Study questions on a small binder for a bleomycin resistance protein

The site considered here poses a mixed chemical problem. Greasy and aromatic side chains lie beside histidines, a lysine and acidic groups, so a binder has to bury nonpolar surface without leaving charged and polar groups poorly matched. The target is a bacterial bleomycin resistance protein, and the binder is a minibinder of 94 residues. Every structure and every verdict on binding below comes from computation, not from an experiment, so whether any of these designs truly binds is unknown.

Target sequence: MNIIPSMRCRDVARSVAFYTTVLDFKHHGTWPETGSPSFGIVSREGAELHLSSHSGDGTFGNVASVLVHDIDHLFQQYVARGLNTTSKMDSPVHQGPTDQTWGTREFYVDDPDGNTLRFVQRPA
Starting binder sequence: QSKLEQILEKAKEEIKDLSEEERKKKKKKIDKKFEKEYEKEADKIENKYAHLIDADDEDLSEDEQKEKEDVLYTLFKLMKLFGYQKYRLYKINQ

A model of the two together, with the target as the first chain:
């Protein structure tokens, strides 16, 4: 009963560096280990992502939501790891956790290829 | 079900009652078998279509270029299956 998002990447190694360094994901392998096109797997706390640079593996700009507990603490951890919060100055949700009118608290993160993770905390 | 998937399913049974030392040895053997099966399947495709894969694109017709793209995508999908099944093997032994 799980969905595994696939994020289209121009360079899987660069994307792995972003997800591991900034977003604290664990890297499980990239195949082939060097070269292009390639396929990689990263995960964090049960959230698994596939990364692919093959032209047949989806499109850039994919969006996935990640349900989280204690979103403010998570955001502060990401900022401490180097998350850029100033790249979209007209988007409050890209600058930090924001209460939404539909009842969630959310922040968005864009990866190097324009794919977006939406981190979402539901009401208690 | 692919041969790589069959190797993984068999591995789950073979390791579940083993000591940690025996599991480490068995995992190493399974990993080697897994890589050998991937290489065997990849070699079949590469050998069958060597005339496309080894040619420069400029020496191929438009139809041959399309066929080459299909073959390369097939090899990429096989590699994804190999990578994903290695990851699954790691997870069950974690």
């Amino acid at each position: 009963m799980n969905i595994i998002p696939s994020m289209r990447c121009r360079d899987v190694a660069r994307s792995v560096a972003f997800y591991t360094t900034v977003l604290d994901f664990k890297h499980h392998g990239t195949w082939p280990e060097t070269g292009s096109p390639s396929f990689g797997i990263v995960s964090r706390e049960g959230a698994e992502l596939h990364l692919s640079s093959h032209s047949g593996d989806g499109t850039f700009g994919n969006v996935a939501s990640v349900l989280v507990h204690d979103i403010d603490h998570l955001f502060q951890q990401y900022v401490a790891r180097g998350l850029n919060t100033t790249s979209k100055m007209d988007s409050p949700v890209h600058q930090g956790p924001t209460d939404q009118t539909w009842g969630t608290r959310e922040f968005y993160v864009d990866d190097p290829d324009g794919n977006t993770l939406r981190f979402v905390q539901r009401p208690a | 079900q692919s041969k790589l998937e069959q190797i993984l399913e068999k591995a789950k049974e073979e390791i579940k009652d083993l000591s940690e030392e025996e599991r480490k040895k068995k995992k190493k053997k399974i990993d080697k078998k897994f890589e050998k099966e991937y290489e065997k399947e990849a070699d079949k495709i590469e050998n069958k279509y060597a005339h496309l894969i080894d040619a420069d694109d400029e020496d191929l017709s438009e139809d041959e270029q399309k066929e080459k793209e299909d073959v390369l995508y097939t090899l990429f999908k096989l590699m994804k299956l190999f990578g994903y099944q290695k990851y699954r093997l790691y997870k069950i032994n974690q």

In the starting model, the binder meets the target through its helix 3. Tyr73 and Phe76 lie near the target's His54, and Phe76 also touches the target's Pro37 and Ser38. Met79 and Phe82 rest against the target's Trp31, while Lys80 pairs with the target's Asp57. Further along, Tyr84, Tyr87, Tyr90 and Lys91 reach the strands that carry the target's Lys26, His28, Ile41, Glu48 and His50. This design is the first incumbent, and each variant is compared with the incumbent of its moment.

Q: Please excuse the basic question, but what do three changes made together, glycine in place of Ala11 on helix 1, and glutamine in place of Lys80 and lysine in place of Gly83 on helix 3, do to affinity for the target?

A: They are predicted to reduce it, so the incumbent stays. In the incumbent, Lys80 packs on the target's Phe39 and forms a salt bridge with its Asp57, Gly83 only grazes Trp31, and Ala11 has no steady contact. In the variant, none of the three new residues is placed with confidence. Glutamine carries no charge to pair with Asp57, which may contribute, but the changes are not separated.

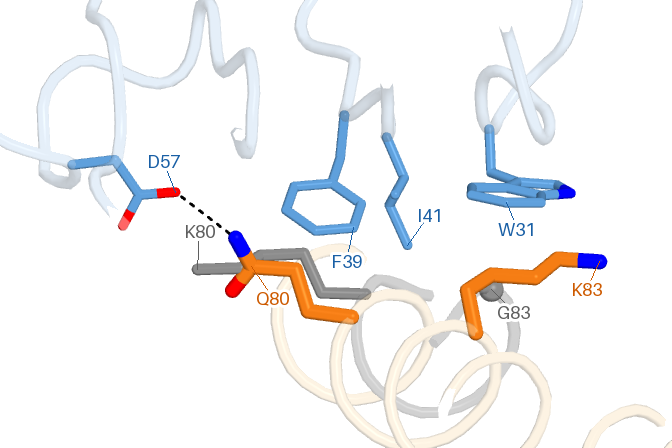
Glutamine in place of Lys80 and lysine in place of Gly83, with the target's Trp31, Phe39, Ile41 and Asp57; old side chains are gray, new ones orange and target residues blue. These views use one predicted model apiece and draw its polar contacts as dashes; the text goes by what most predictions agree on, which may be fewer bonds.

Q: Classify the effect of two helix 3 changes, phenylalanine in place of Met79 and glutamate in place of Lys91, on interface affinity: enhancing, neutral, or detrimental?

A: Detrimental, by prediction, and the incumbent is kept. Met79 packs on the target's Trp31 and Pro32, and Lys91 forms a salt bridge with its Glu48. The model gives no reliable position for either replacement. Glutamate at 91 would put a negative charge where a positive one had faced Glu48, a likely penalty, though the share owed to phenylalanine is unknown.

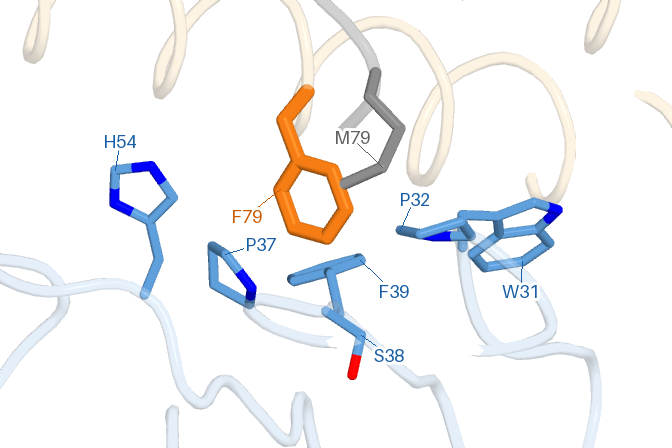
Phenylalanine in place of Met79, with the target's Trp31, Pro32, Pro37, Ser38, Phe39 and His54.

Q: Is the variant with leucine in place of Phe76, on helix 3, predicted to bind the target more strongly?

A: No, it is predicted to bind more weakly, and the incumbent is unchanged. Phe76 packs on the target's Pro37, Ser38 and His54, whereas the leucine has no dependable placement. Leucine is also nonpolar, so the missing aromatic ring is the likelier cause.

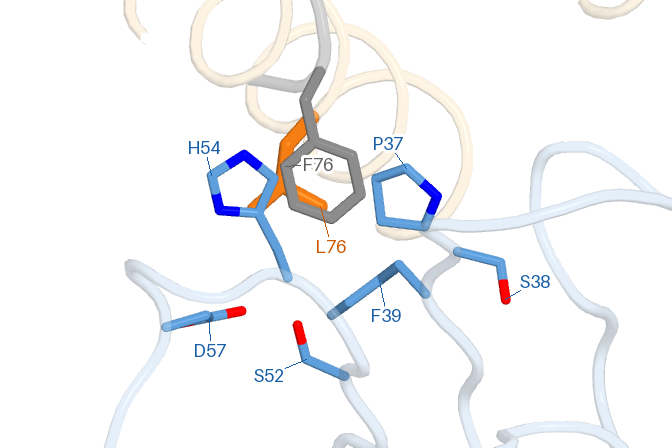
Leucine in place of Phe76, with the target's Pro37, Ser38, Phe39, Ser52, His54 and Asp57.

Q: True or false: relative to the incumbent, alanine in place of Gly83, on helix 3, would favor binding to the target?

A: True, and by a wide margin, according to the prediction. Gly83 scarcely meets the target's Trp31, while Ala83 packs on both Trp31 and Phe39. Elsewhere, the binder's Tyr73 gains packing on the target's Gly56 and a hydrogen bond to that residue's backbone. The added methyl group probably supplies a little nonpolar surface that suits the two aromatic rings. This variant becomes the incumbent, and Ala83 is carried forward.

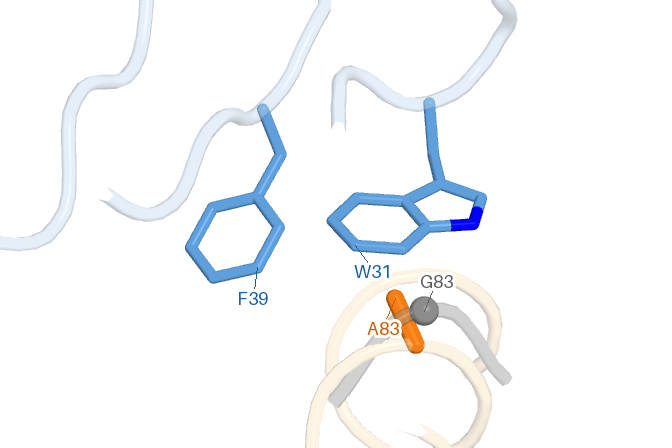
Alanine in place of Gly83, with the target's Trp31 and Phe39.

Q: How is the thermodynamic favourability of binding affected by three helix 3 changes, asparagine in place of Tyr73, asparagine in place of Phe76 and isoleucine in place of Tyr84?

A: It is predicted to go down, and by a lot, so the incumbent stays. Tyr73 packs on the target's His54 and Gly56 and hydrogen-bonds to Asp57 and to the Gly56 backbone. Phe76 covers Pro37, Ser38 and His54, and Tyr84 packs on Ile4 and His50. All three replacements lack a settled pose. Three aromatic rings vanish at once, a plausible reason for the size of the drop, but no single change can be blamed.

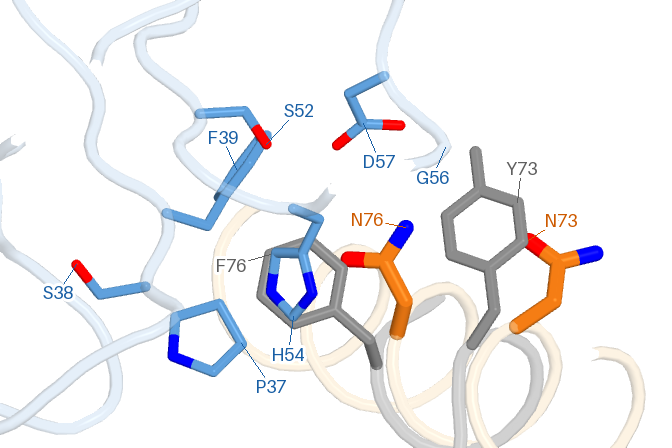
Asparagine in place of Phe76 and of Tyr73, with the target's Pro37, Ser38, Phe39, Ser52, His54, Gly56 and Asp57.

Q: Will the target be bound less tightly after valine replaces Tyr73, tryptophan replaces Phe76 and glycine replaces Met79, all on helix 3?

A: Yes, far less tightly, as modelled, and the incumbent holds. The contacts of Tyr73 with His54, Gly56 and Asp57, of Phe76 with Pro37, Ser38 and His54, and of Met79 with Trp31 and Pro32 all give way to uncertain placements. Valine cannot make the side-chain hydrogen bonds of tyrosine, and glycine has no side chain to pack, so both may hurt. The tryptophan's part cannot be isolated.

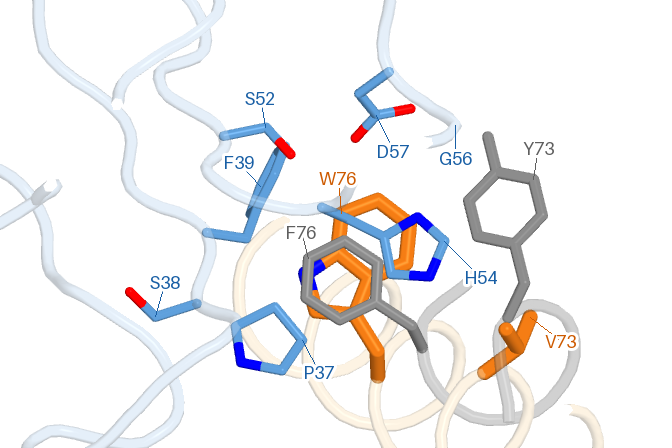
Tryptophan in place of Phe76 and valine in place of Tyr73, with the target's Pro37, Ser38, Phe39, Ser52, His54, Gly56 and Asp57.

Q: Please excuse a repeated question, but what does leucine in place of Phe76 do to affinity for the target now that the incumbent carries Ala83?

A: It is predicted to reduce it greatly, and the incumbent remains. Phe76 still packs on the target's Pro37, Ser38 and His54, and leucine again finds no trustworthy pose. The same change fails in both backgrounds, which strengthens the inference that an aromatic ring matters here.

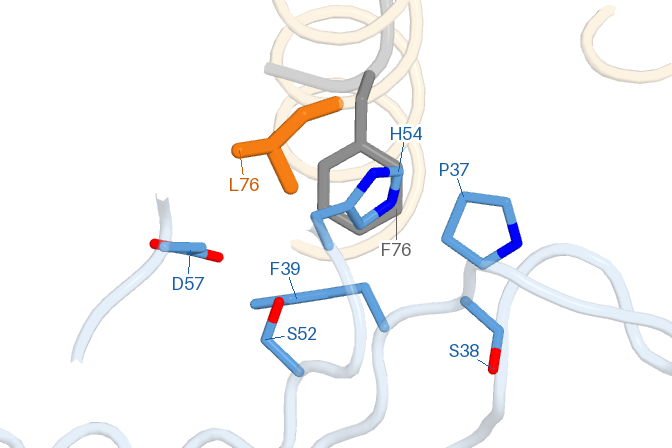
Leucine in place of Phe76 in the Ala83 background, with the target's Pro37, Ser38, Phe39, Ser52, His54 and Asp57.

Q: Classify the effect of valine in place of Ala83, on helix 3, on interface affinity: enhancing, neutral, or detrimental?

A: Strongly detrimental, by prediction, so Ala83 stays in the incumbent. Alanine packs on the target's Trp31 and Phe39, but valine is not confidently placed against them. Valine is nonpolar too, so its extra bulk is the likely difficulty.

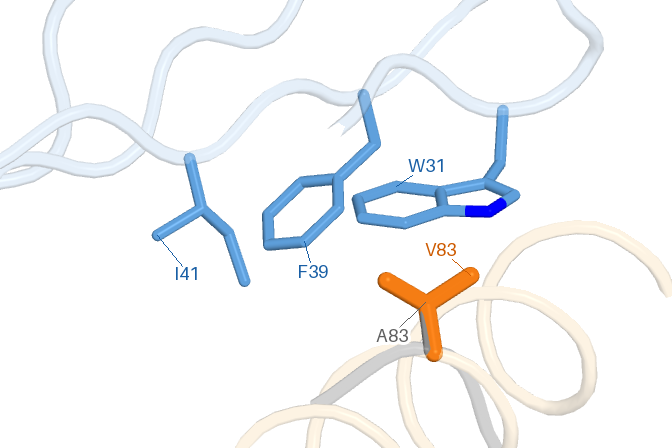
Valine in place of Ala83, with the target's Trp31, Phe39 and Ile41.

Q: Is the variant with asparagine in place of Tyr87, on helix 3, predicted to bind the target more strongly?

A: No, it is predicted to bind much more weakly, and the incumbent stands. Tyr87 packs on the target's His28, Ile41 and Glu48, contacts that the model cannot confidently replace. Asparagine is smaller, polar and without a ring, so it probably covers this patch poorly.

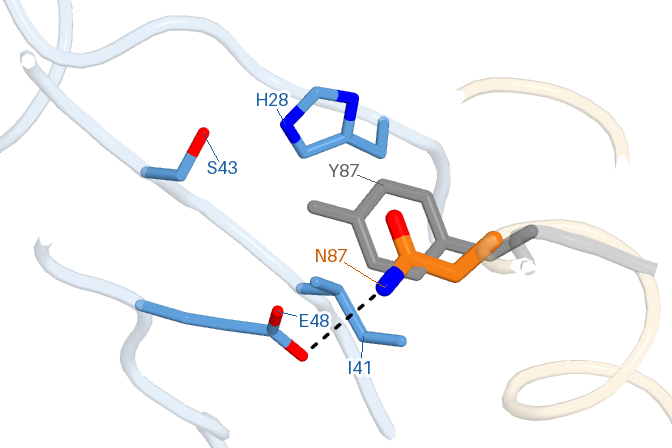
Asparagine in place of Tyr87, with the target's His28, Ile41, Ser43 and Glu48.

Q: True or false: relative to the incumbent, lysine in place of Glu46 on helix 2, together with glutamate in place of Lys66 on helix 3, would favor binding to the target?

A: True, by prediction, though the gain is smaller than the one Ala83 brought. Neither position has a steady target contact before or after, so the contacts do not explain the result. The pair swaps two charges and leaves the binder's net charge about the same. Both changes are carried forward in the new incumbent, with the credit unassigned.

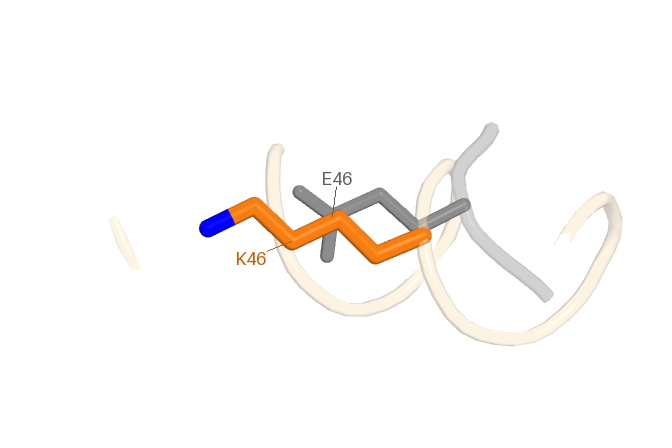
Lysine in place of Glu46, with no target residue close enough to be drawn.

Q: How is the thermodynamic favourability of binding affected by phenylalanine in place of Met79, glutamine in place of Lys80 and arginine in place of Lys86, all on helix 3?

A: It is predicted to fall sharply, leaving the incumbent in place. Met79 packs on the target's Trp31 and Pro32, Lys80 packs on Phe39 and pairs with Asp57, and Lys86 has no steady contact. None of the new side chains has a clear position. Losing the charge at 80 probably costs the salt bridge, but the three effects are not separated.

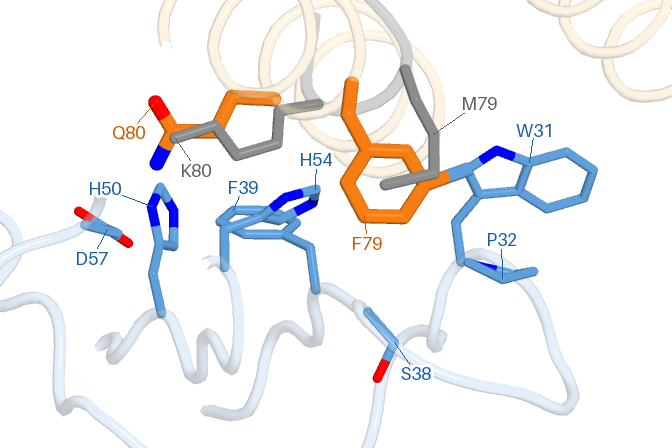
Phenylalanine in place of Met79 and glutamine in place of Lys80, with the target's Trp31, Pro32, Ser38, Phe39, His50, His54 and Asp57.

Q: Will the target be bound less tightly after glutamate replaces Met79 on helix 3?

A: Yes, much less tightly, by prediction, and the incumbent keeps its methionine. Met79 packs on the target's Trp31 and Pro32, while glutamate has no firm pose. This change stands alone, so the loss belongs to it. A negative charge is likely a poor match for that nonpolar pair.

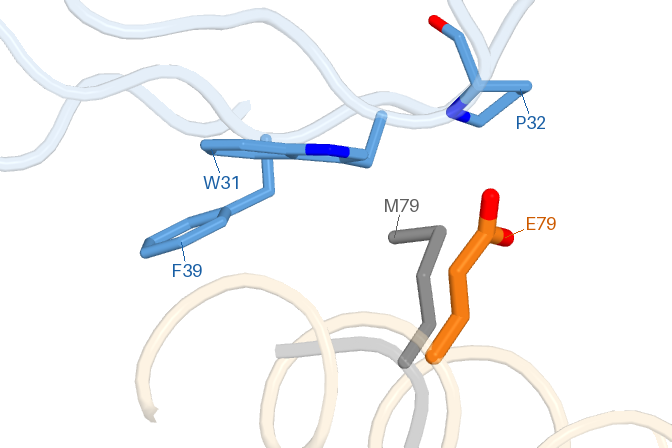
Glutamate in place of Met79, with the target's Trp31, Pro32 and Phe39.

Q: Please excuse the basic question, but what do glutamine in place of Phe76 and serine in place of Lys80, both on helix 3, do to affinity for the target?

A: They are predicted to reduce it severely, so neither is kept. Phe76 packs on the target's Pro37, Ser38 and His54, and Lys80 packs on Phe39 and pairs with Asp57. Both replacements are left without a convincing placement. The pair gives up a ring and a positive charge together, a likely double cost that cannot be divided.

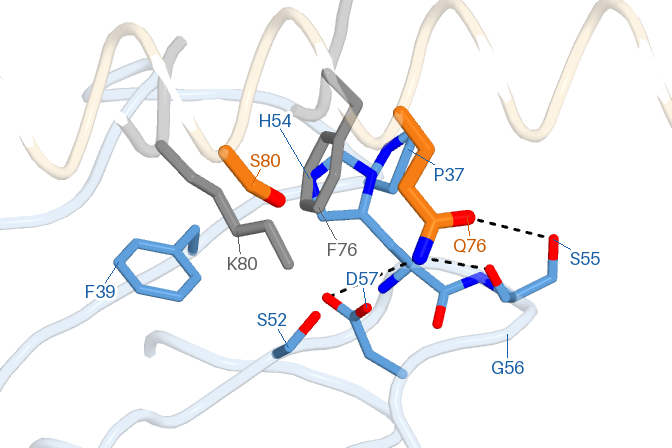
Glutamine in place of Phe76 and serine in place of Lys80, with the target's Pro37, Phe39, Ser52, His54, Ser55, Gly56 and Asp57.

Q: Classify the effect of leucine in place of Ala83, on helix 3, on interface affinity: enhancing, neutral, or detrimental?

A: Strongly detrimental, by prediction, and the incumbent retains Ala83. The alanine's packing on the target's Trp31 and Phe39 is not confidently reproduced by leucine. As with valine, the side chain is nonpolar but larger, so size is again the likely problem.

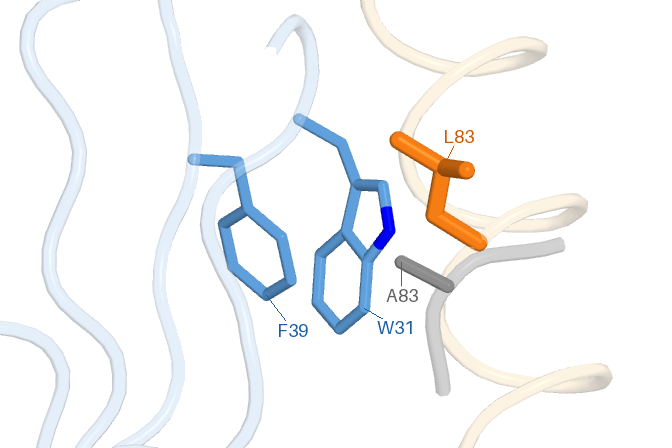
Leucine in place of Ala83, with the target's Trp31 and Phe39.

Q: Is the variant with leucine in place of Ile15 on helix 1, tyrosine in place of His51 on helix 2 and glutamate in place of Leu72 on helix 3 predicted to bind the target more strongly?

A: Yes, it is predicted to bind more strongly, a plain gain. None of the three positions touches the target steadily before or after. The one contact gained is elsewhere, where the binder's Tyr90 now packs on the target's His28. How the changes bring this about is not evident from the contacts, and no one of them can claim the credit. All three are carried forward in the new incumbent.

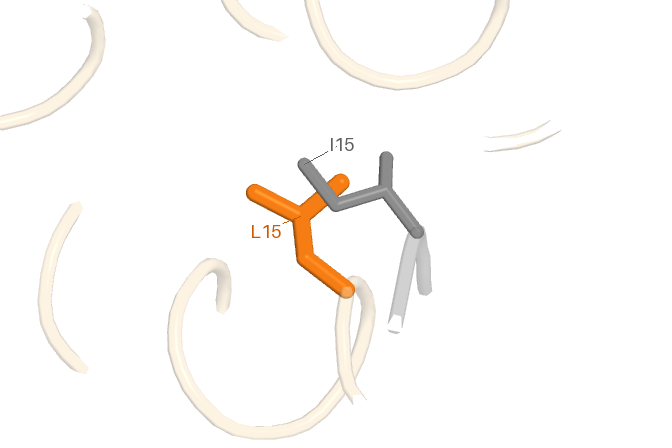
Leucine in place of Ile15, with no target residue close enough to be drawn.

Q: True or false: relative to the incumbent, tyrosine in place of Phe76 and glutamine in place of Tyr90, both on helix 3, would favor binding to the target?

A: False; they are predicted to disfavor it strongly, and the incumbent stays. Tyr76 is confidently placed: it keeps packing on the target's Pro37, Ser38 and His54, loses Phe39, and gains hydrogen bonds to Ser52, Asp57 and the Ser38 backbone. Meanwhile, Tyr73 loses its packing on Gly56 and its hydrogen bonds to Asp57 and the Gly56 backbone. Gln90 loses the hydrogen bond to Lys26 and hardly meets His28. The new polar contacts apparently do not repay these losses, though the two changes remain entangled.

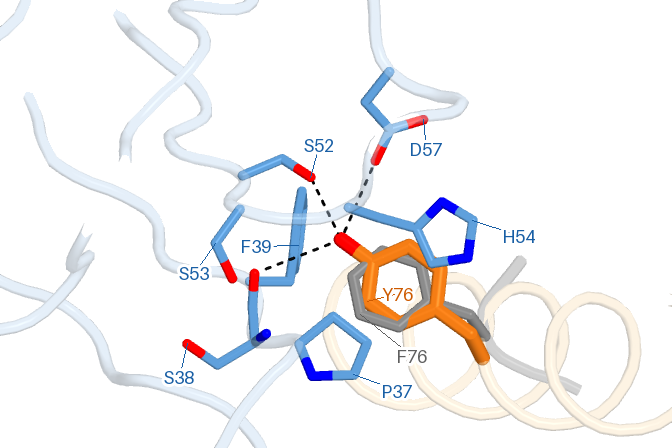
Tyrosine in place of Phe76, with the target's Pro37, Ser38, Phe39, Ser52, Ser53, His54 and Asp57.

Q: How is the thermodynamic favourability of binding affected by leucine in place of Lys80, valine in place of Phe82 and tryptophan in place of Tyr90, all on helix 3?

A: It is predicted to go down steeply, and the incumbent is retained. Lys80 packs on the target's Phe39 and pairs with Asp57, Phe82 lightly touches Trp31, and Tyr90 packs on His28 and hydrogen-bonds to Lys26. All three new residues are poorly defined in the model. Leucine cannot form the salt bridge, a probable part of the loss, but the shares are unknown.

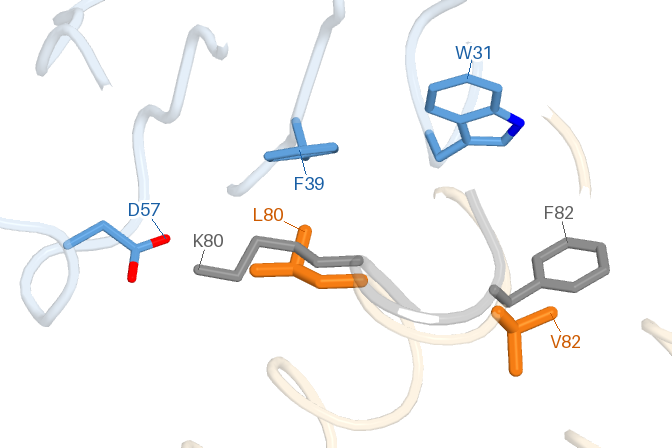
Leucine in place of Lys80 and valine in place of Phe82, with the target's Trp31, Phe39 and Asp57.

The best design overall is therefore the incumbent that carries Leu15, Lys46, Tyr51, Glu66, Glu72 and Ala83. It is predicted to bind far better than the starting design.

Final binder sequence: QSKLEQILEKAKEELKDLSEEERKKKKKKIDKKFEKEYEKEADKIKNKYAYLIDADDEDLSEDEQEEKEDVEYTLFKLMKLFAYQKYRLYKINQ

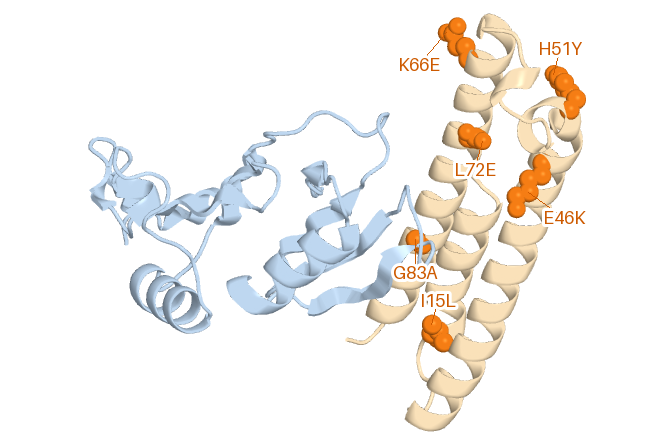
The whole final complex, with the target pale blue, the binder pale orange, and the side chains that differ from the start shown as orange spheres.

What does this target want from a binder? The predictions favor one helix that carries nearly the whole interface. The clearest lessons come from changes tested alone. Position 83 wants alanine: glycine offers too little, while valine and leucine appear too large beside the target's Trp31 and Phe39. Position 76 wants phenylalanine against Pro37, Ser38, Phe39 and His54; leucine fails twice alone, and asparagine, tryptophan, glutamine and tyrosine all fail in company. Position 87 wants tyrosine over His28, Ile41 and Glu48, not asparagine. Position 79 wants an uncharged, nonpolar side chain near Trp31 and Pro32. Methionine serves, glutamate does not, and phenylalanine and glycine are doubtful because they were tried only with other changes.

Other lessons are more tentative, since they rest on combined changes. Lysine at 80 suits Asp57 and Phe39, and every variant without it does worse. Lysine at 91 suits Glu48, and a negative charge there is best avoided. Tyrosines at 73, 84 and 90 combine ring packing with, at 73 and 90, hydrogen bonds to the target, and no variant that replaces them improves. Finally, changes away from the interface can help by prediction, for reasons the contacts do not show.